The target is an aminopeptidase from Gammaproteobacteria, possibly a single domain of it.

Target sequence: MRKDKQKVIGEPMSDEQVAAFLNARPYADESVEQHILTRAYRGLRIEDFERFLVMFKAEGYDLNATDREGKTFLDTVRQHSRGEEYVAALEAAGAR

Starting minibinder sequence: SPELTFEQEDQIIKREAFKYKGLMKTEKEKEFVASQIAKLLKKMGANEVRPAFVLEKIEEFLQ

Modelled complex:
Amino acid sequence: MRKDKQKVIGEPMSDEQVAAFLNARPYADESVEQHILTRAYRGLRIEDFERFLVMFKAEGYDLNATDREGKTFLDTVRQHSRGEEYVAALEAAGAR
Amino acid sequence: SPELTFEQEDQIIKREAFKYKGLMKTEKEKEFVASQIAKLLKKMGANEVRPAFVLEKIEEFLQ
Repeated sequence: MRKDKQKVIGEPMSDEQVAAFLNARPYADESVEQHILTRAYRGLRIEDFERFLVMFKAEGYDLNATDREGKTFLDTVRQHSRGEEYVAALEAAGAR
Repeated sequence: SPELTFEQEDQIIKREAFKYKGLMKTEKEKEFVASQIAKLLKKMGANEVRPAFVLEKIEEFLQ
């Protein structure tokens, strides 16, 4: 049994499943944008994350909202060693 | 029903990463463990957490 999973094929989420990430609620004094973006980053494969960003902006959320330290979500993802595609997606969506 | 917080999810990932520390010598072994942890989180009622993110956290915690 050596059928391995080198090809990373995630199953696409429906638009409804992706949009549900917009319903995440912050705990404590966390920025709503930071919370929603973090939940989506942790959970969505890159193709679904790209669709999520369209929906996120359509709801009027600020992609460049900062956390308590003045950092944008893009700043945070840039520090992740496996975040390269997500950085590109965020930049394409207008993140700074 | 209450969701796991980011911290709770991360603590589970951390616990599991240390449990298998000596058993993740290759990238394929790390990917397999990350996939199993993602499945564990789903069974525990956590939000969807992708295996590649879990792998990122494993590497962070075991540094």

All structures and effects on binding described here were computed, with each outcome reflecting how a predicted interface was judged rather than any measurement.

Trial 1 made the binder replacements Arg50Glu, Ala52Trp and Leu55Arg, and the variant ranked far lower than the starting design, the first incumbent. No reliable pose emerged. Arg50, in a binder loop, had hydrogen-bonded to the target's Tyr86 and the backbone of Tyr41, Arg42 and Leu44, while Leu55 in helix 3 had rested on target Arg82, which Ala52 only grazed. Losing that network or setting arginine against arginine could each have contributed.

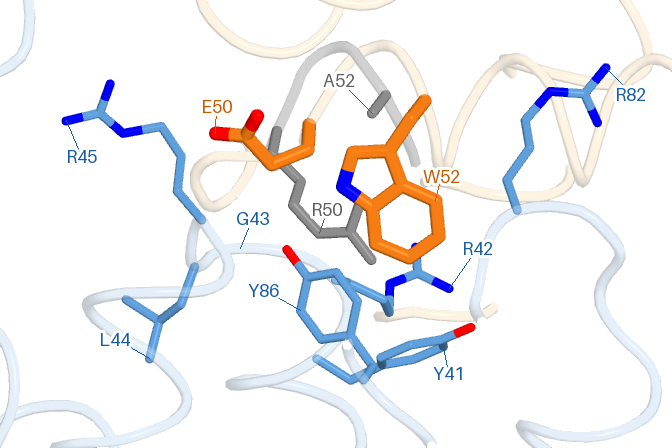
Arg50Glu and Ala52Trp near target Tyr41, Arg42, Arg82 and Tyr86, with old side chains gray, new ones orange and target residues blue. Each close-up shows one of several predicted models, with close polar atoms joined by dashes; the discussion ignores those that don't recur across predictions.

Trial 2 combined Leu4Tyr, Phe6Gln and Glu48Ser, and computed binding went down. Position 4 kept its backbone hydrogen bond to target Arg39, and position 48 still only brushed the target. Phe6 in helix 1 had packed against target His35, Thr38, Arg39 and Arg42, but glutamine reached only Arg42, making it the likeliest cause.

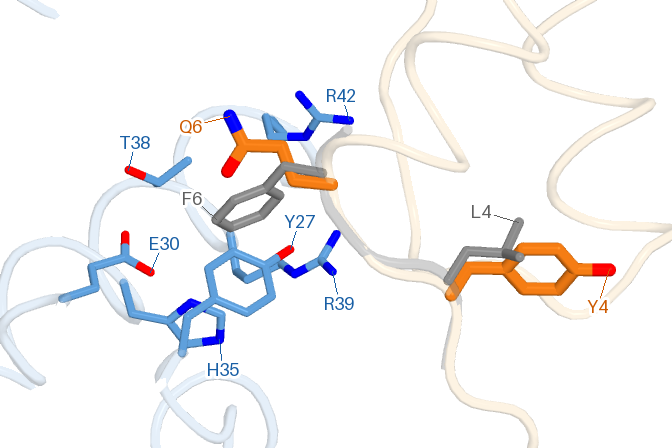
Phe6Gln and Leu4Tyr with target His35, Thr38, Arg39 and Arg42.

In trial 3, Glu3Ile, Phe6Asp and Phe53Leu brought a large predicted loss. Asp6 formed a salt bridge with target Arg39 but gave up the packing on His35 and Thr38, suggesting that charge was a poor substitute for nonpolar surface. Leu53 still lay against target Tyr41 and Arg42, and Ile3 made no lasting contact.

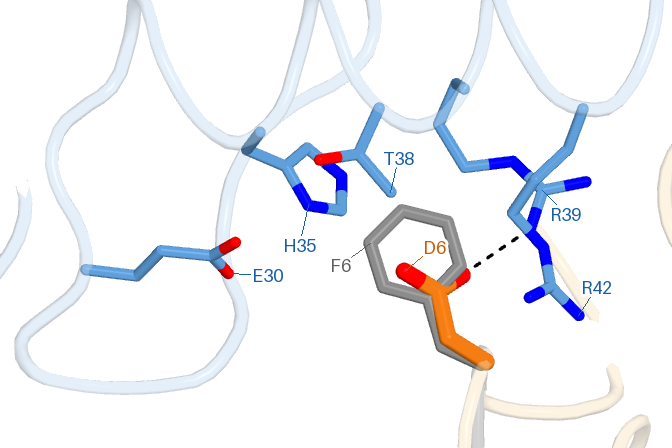
Phe6Asp with target His35, Thr38, Arg39 and Arg42.

Trial 4, with Asp10Glu, Glu48Gln and Arg50Leu, greatly underperformed in silico. The binder could not be placed with confidence. Leucine cannot supply the side-chain hydrogen bonds of Arg50, and lengthening Asp10 in helix 1 may have disturbed its salt bridge with target Arg42, but the effects could not be separated.

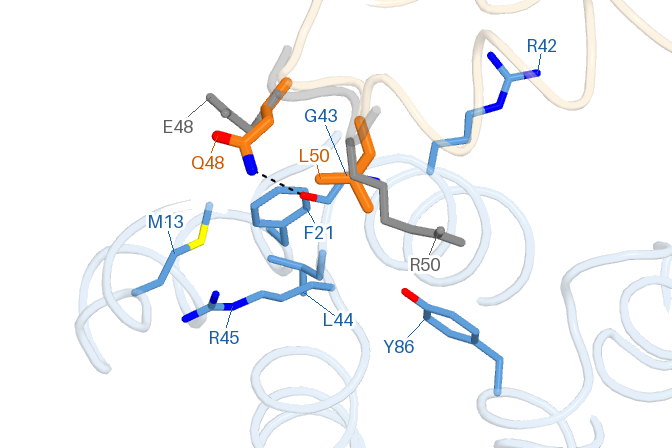
Arg50Leu and Glu48Gln with target Arg42, Gly43, Leu44 and Tyr86.

Trial 5 introduced Asn47Asp, Glu56Gln and Glu59Gln, a set computed to be strongly unfavorable. Asp47 added a salt bridge to target Arg39. In helix 3, however, Gln56 traded hydrogen bonds to target Ser81 and Arg82 for one to Tyr41, and Gln59 made a neutral hydrogen bond where Glu59 had salt-bridged Arg82. This target loop appeared to prefer acidic partners.

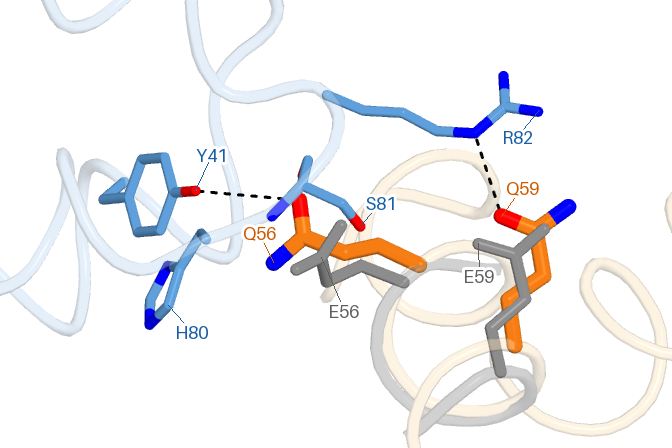
Glu56Gln and Glu59Gln with target Tyr41, His80, Ser81 and Arg82.

With Glu9Gln, Lys28Tyr and Arg50Glu in trial 6, computed binding fell sharply. Glu9 in helix 1 had formed salt bridges with target Arg39 and Arg42, whereas glutamine only hydrogen-bonded to Arg42. Glu50 kept the backbone-to-backbone bond with target Arg42 but lost the bonds to Tyr41, Leu44 and Tyr86. Either change could have mattered, while position 28 stayed out of contact.

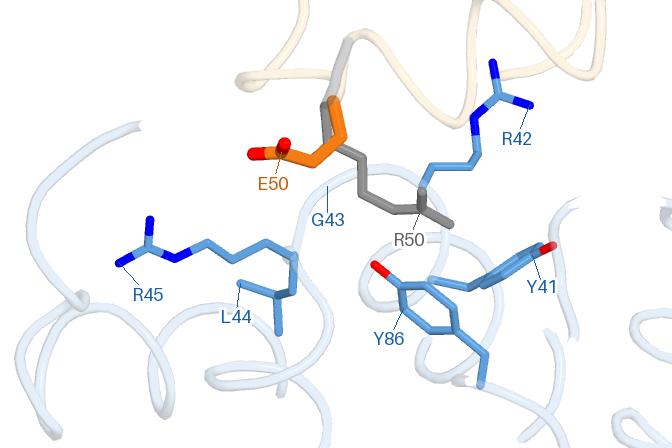
Arg50Glu with target Tyr41, Arg42, Leu44, Arg45 and Tyr86.

Trial 7 tested Phe6Leu alone, and it ranked about level with the incumbent, which was retained. Leucine covered the same target residues, His35, Thr38, Arg39 and Arg42, although binder Asn47 slipped off Arg39. An aromatic ring thus seemed dispensable if a sizeable hydrophobic side chain filled the site.

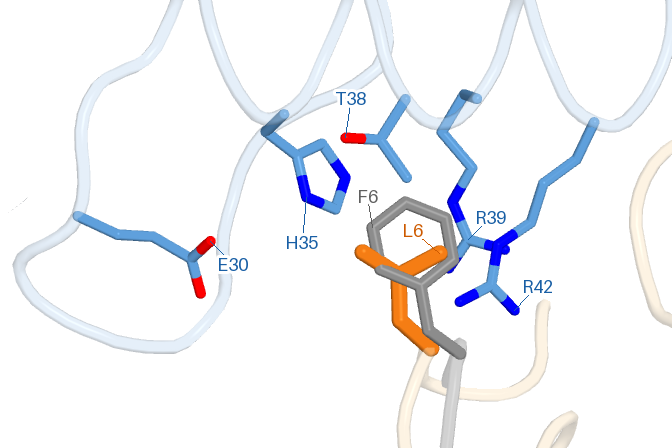
Phe6Leu with target His35, Thr38, Arg39 and Arg42.

Lys57Met, in trial 8, produced a large predicted loss. Lys57 had made no consistent contact with the target, yet the variant had no dependable pose. The contacts did not explain this result.

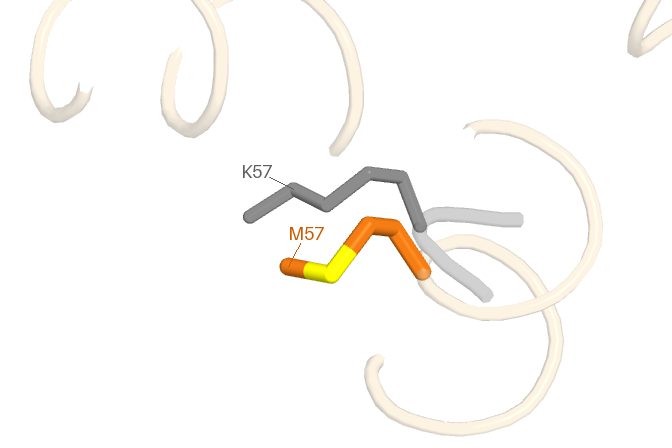
Lys57Met, with no target residue close enough to be drawn.

Trial 9 made the replacement Phe6Ala, which ranked lower. Alanine still touched target Arg42 and gained a backbone hydrogen bond to it, but no longer reached His35, Thr38 or Arg39. Together with the leucine result, this suggested that position 6 needed enough bulk to span the face of that target helix.

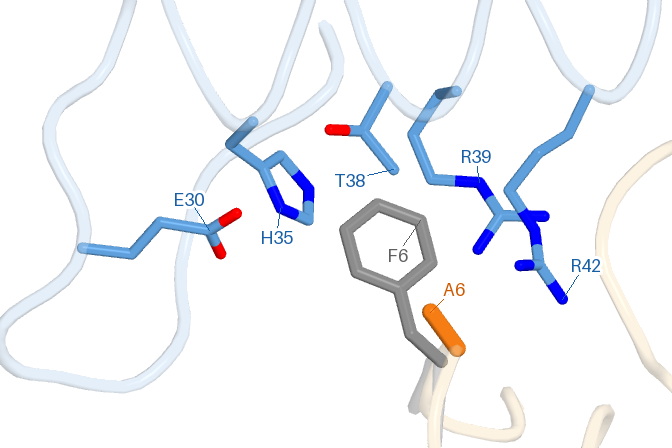
Phe6Ala with target His35, Thr38, Arg39 and Arg42.

Trial 10 joined Glu9Gln, Asp10Trp and Glu56Tyr, and the combination was computed to be highly unfavorable. Its pose was too uncertain to read. The replacements removed acids that had engaged target Arg39, Arg42 and the loop from His80 to Arg82, so charge complementarity probably suffered, though no single one could be blamed.

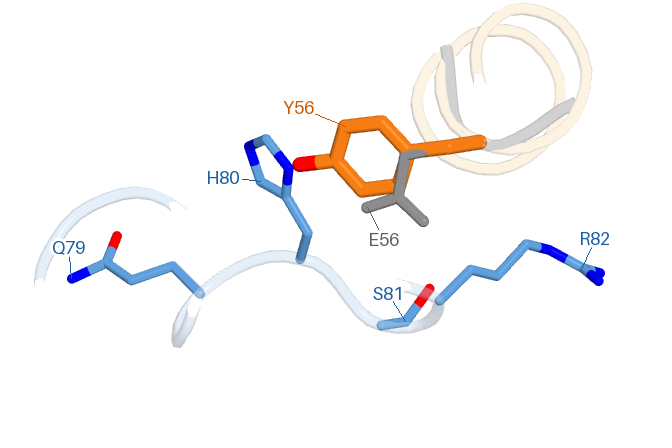
Glu56Tyr laid onto the earlier design's pose, with target Gln79, His80, Ser81 and Arg82.

In trial 11, Phe53Val underperformed in silico. The phenylalanine in helix 3 had packed against target Tyr41 and Arg42, but the shorter valine touched only Arg42. Binder Lys57 also ended up near the like charge of Arg42. Both the lost packing and this repulsion plausibly contributed.

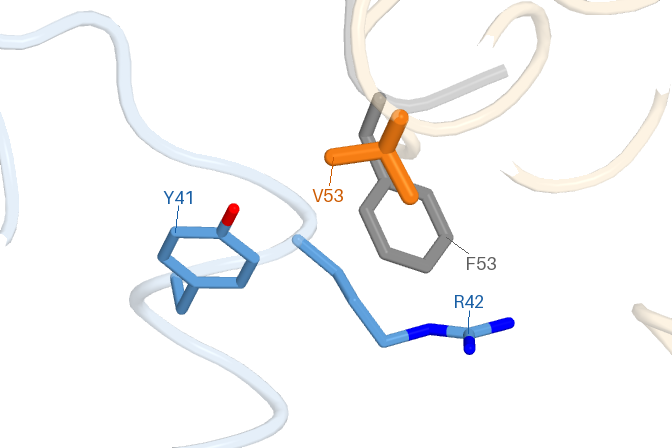
Phe53Val with target Tyr41 and Arg42.

Trial 12 brought together Phe6Trp, Glu48Met and Phe53Met, and ranked far lower. Trp6 gained contact with target Tyr27 but left His35 and Arg39, so more bulk did not simply fill the same site. Met48 picked up target Met13 and Phe21, while Met53 lost Tyr41, and binder Lys57 again approached Arg42. The new packing apparently did not make up for these changes.

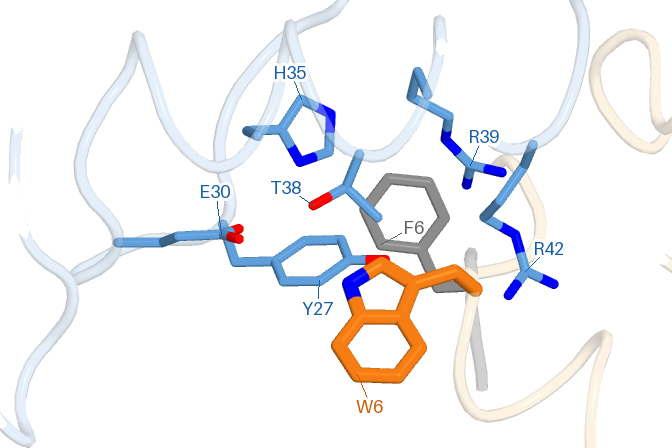
Phe6Trp with target Tyr27, His35, Thr38, Arg39 and Arg42.

For Glu9Thr, Glu31Asp and Arg50Lys in trial 13, computed binding went down steeply. Thr9 lost the salt bridges to target Arg39 and Arg42, and position 31 remained out of contact. Lys50 preserved the positive charge and the bonds to the backbone of target Tyr41 and Arg42, but not those to Leu44 and Tyr86. Lysine's amine offers less scope for hydrogen bonding than arginine's guanidinium, though Thr9 may have shared the blame.

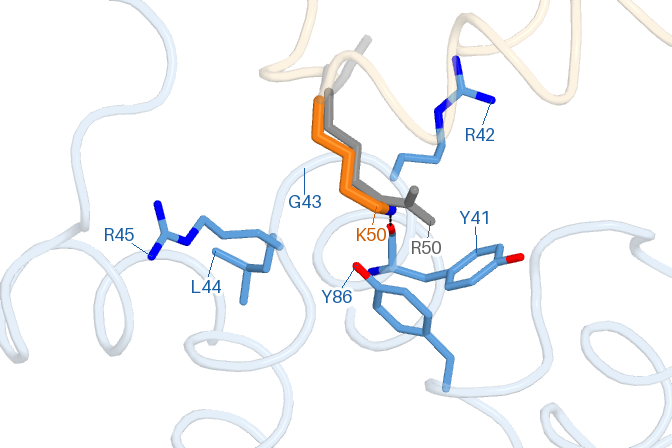
Arg50Lys with target Tyr41, Arg42, Leu44 and Tyr86.

Trial 14 tried Arg50Tyr by itself, for a predicted loss. The ring packed against target Gly10, Gly43, Leu44 and Arg45, and the backbone bond to Arg42 survived, but the hydrogen bonds to Tyr41, Leu44 and Tyr86 disappeared. This isolated replacement supported the inference that arginine's polar network was worth more than fresh packing.

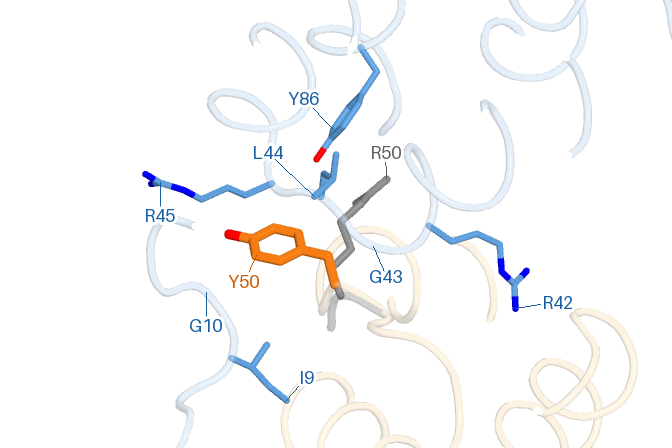
Arg50Tyr with target Gly10, Gly43, Leu44, Arg45 and Tyr86.

Asp10Trp alone, in trial 15, was computed to be very unfavorable. No credible pose was found. Asp10 had formed a salt bridge with target Arg42, which a bulky, uncharged indole cannot do, and crowding may have added to the cost. This replacement could have sufficed to explain trial 10.

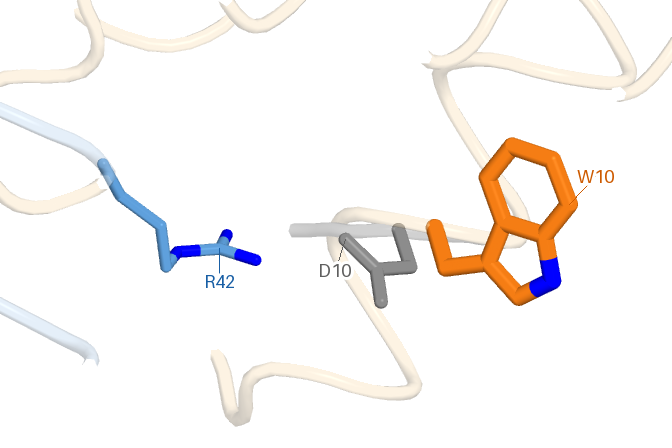
Asp10Trp beside target Arg42.

Trial 16 reversed a charge with Glu56Lys and ranked lower. Lysine kept the packing on target His80 but lost the hydrogen bonds to Ser81 and the backbone of Arg82. A carboxylate can accept bonds from backbone amides, whereas lysine cannot, and its charge is poorly matched to a neighboring arginine.

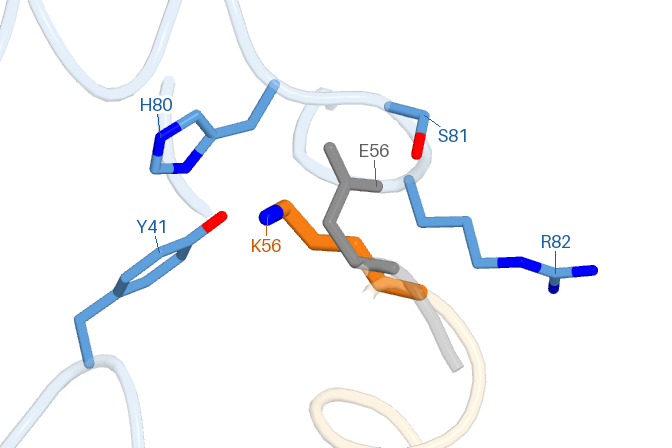
Glu56Lys with target His80, Ser81 and Arg82.

In trial 17, Glu31Asp left computed binding essentially unchanged and was not adopted. Neither acid at this helix 2 position held a stable contact with the target. The poor result of trial 13 therefore probably came from its other replacements.

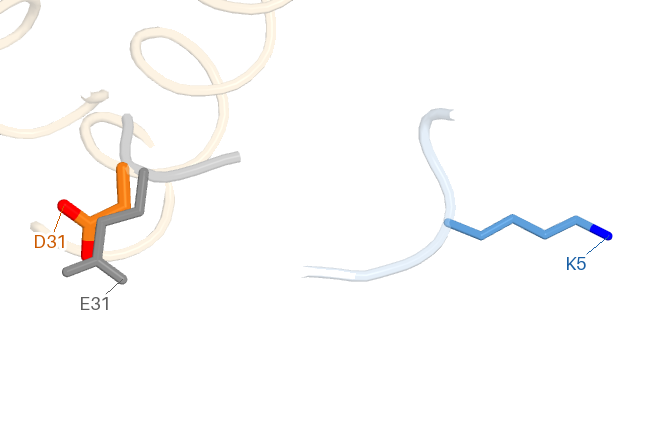
Glu31Asp with target Lys5.

Trial 18 made the replacement Glu48Tyr, which outperformed the starting design in silico and became the incumbent. The loop glutamate had only skimmed the target, but tyrosine packed against target Glu11, Met13 and Gly43 and hydrogen-bonded to the Glu11 backbone. Binder Glu31, Pro51 and Ala52 also gained contact with target Val8. A ring with a polar tip seemed to suit this underused edge of the interface.

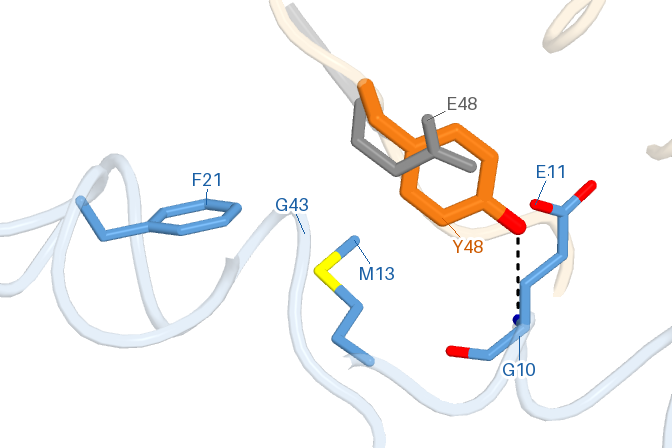
Glu48Tyr with target Glu11, Met13, Phe21 and Gly43.

Trial 19 added Val49Ile, Leu55Met and Glu56Asp to that incumbent, gave a predicted gain and was carried forward. Ile49 packed against target Arg42, which valine had hardly reached, and Met55 stayed on Arg82. Asp56 kept the bonds to the backbone of target Ser81 and Arg82 and gained a salt bridge with Arg82, while giving up a hydrogen bond to His80. Elsewhere, binder Tyr48 lost its bond to target Glu11, and binder Lys30 came near the like charge of Arg82. The new packing and salt bridge may have outweighed these costs, but no replacement could be credited alone.

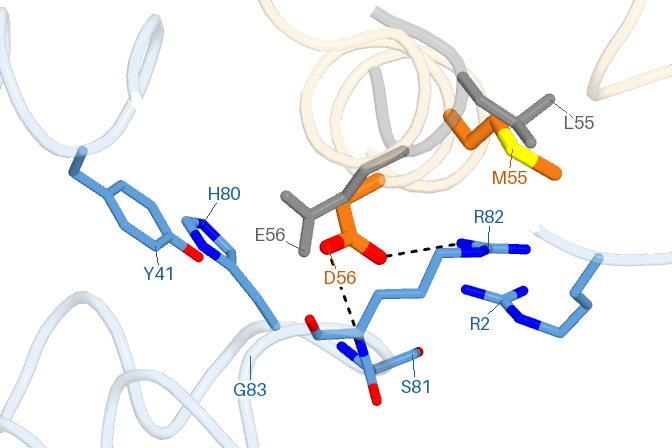
Glu56Asp and Leu55Met with target His80, Ser81 and Arg82.

The best design overall carried Glu48Tyr, Val49Ile, Leu55Met and Glu56Asp. It ranked far higher than the start, with a confidently predicted interface.

Final sequence: SPELTFEQEDQIIKREAFKYKGLMKTEKEKEFVASQIAKLLKKMGANYIRPAFVMDKIEEFLQ

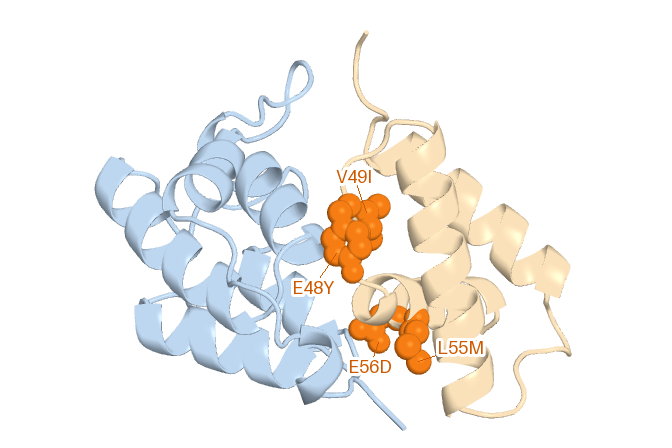
The final complex, with the target pale blue, the binder pale orange and side chains that differ from the start as orange spheres.

Overall, the predictions favored a binder that met the target's arginines with both acids and nonpolar packing. Binder Glu9 and Asp10 paired with target Arg42, Glu9 also with Arg39, and Glu27, Asp56 and Glu59 with Arg82. Position 56 did best with a carboxylate able to bond to the target backbone at Ser81 and Arg82. Arginine was preferred at binder position 50, where it tied together target Tyr41, Leu44 and Tyr86.

For packing, the predictions favored phenylalanine or leucine at binder position 6, across target His35, Thr38, Arg39 and Arg42, and phenylalanine at 53, against Tyr41 and Arg42. Tyrosine at 48 helped by itself, although only its packing on target Gly43 persisted, while Ile49 and Met55 were supported only as part of a combination. The predictions argued against shrinking positions 6 or 53 to small side chains, replacing Arg50, putting tryptophan at 10 or lysine at 56, and neutralizing the interface acids. Methionine at 57 was also disfavored, a warning that a residue without steady target contacts was not necessarily free to change.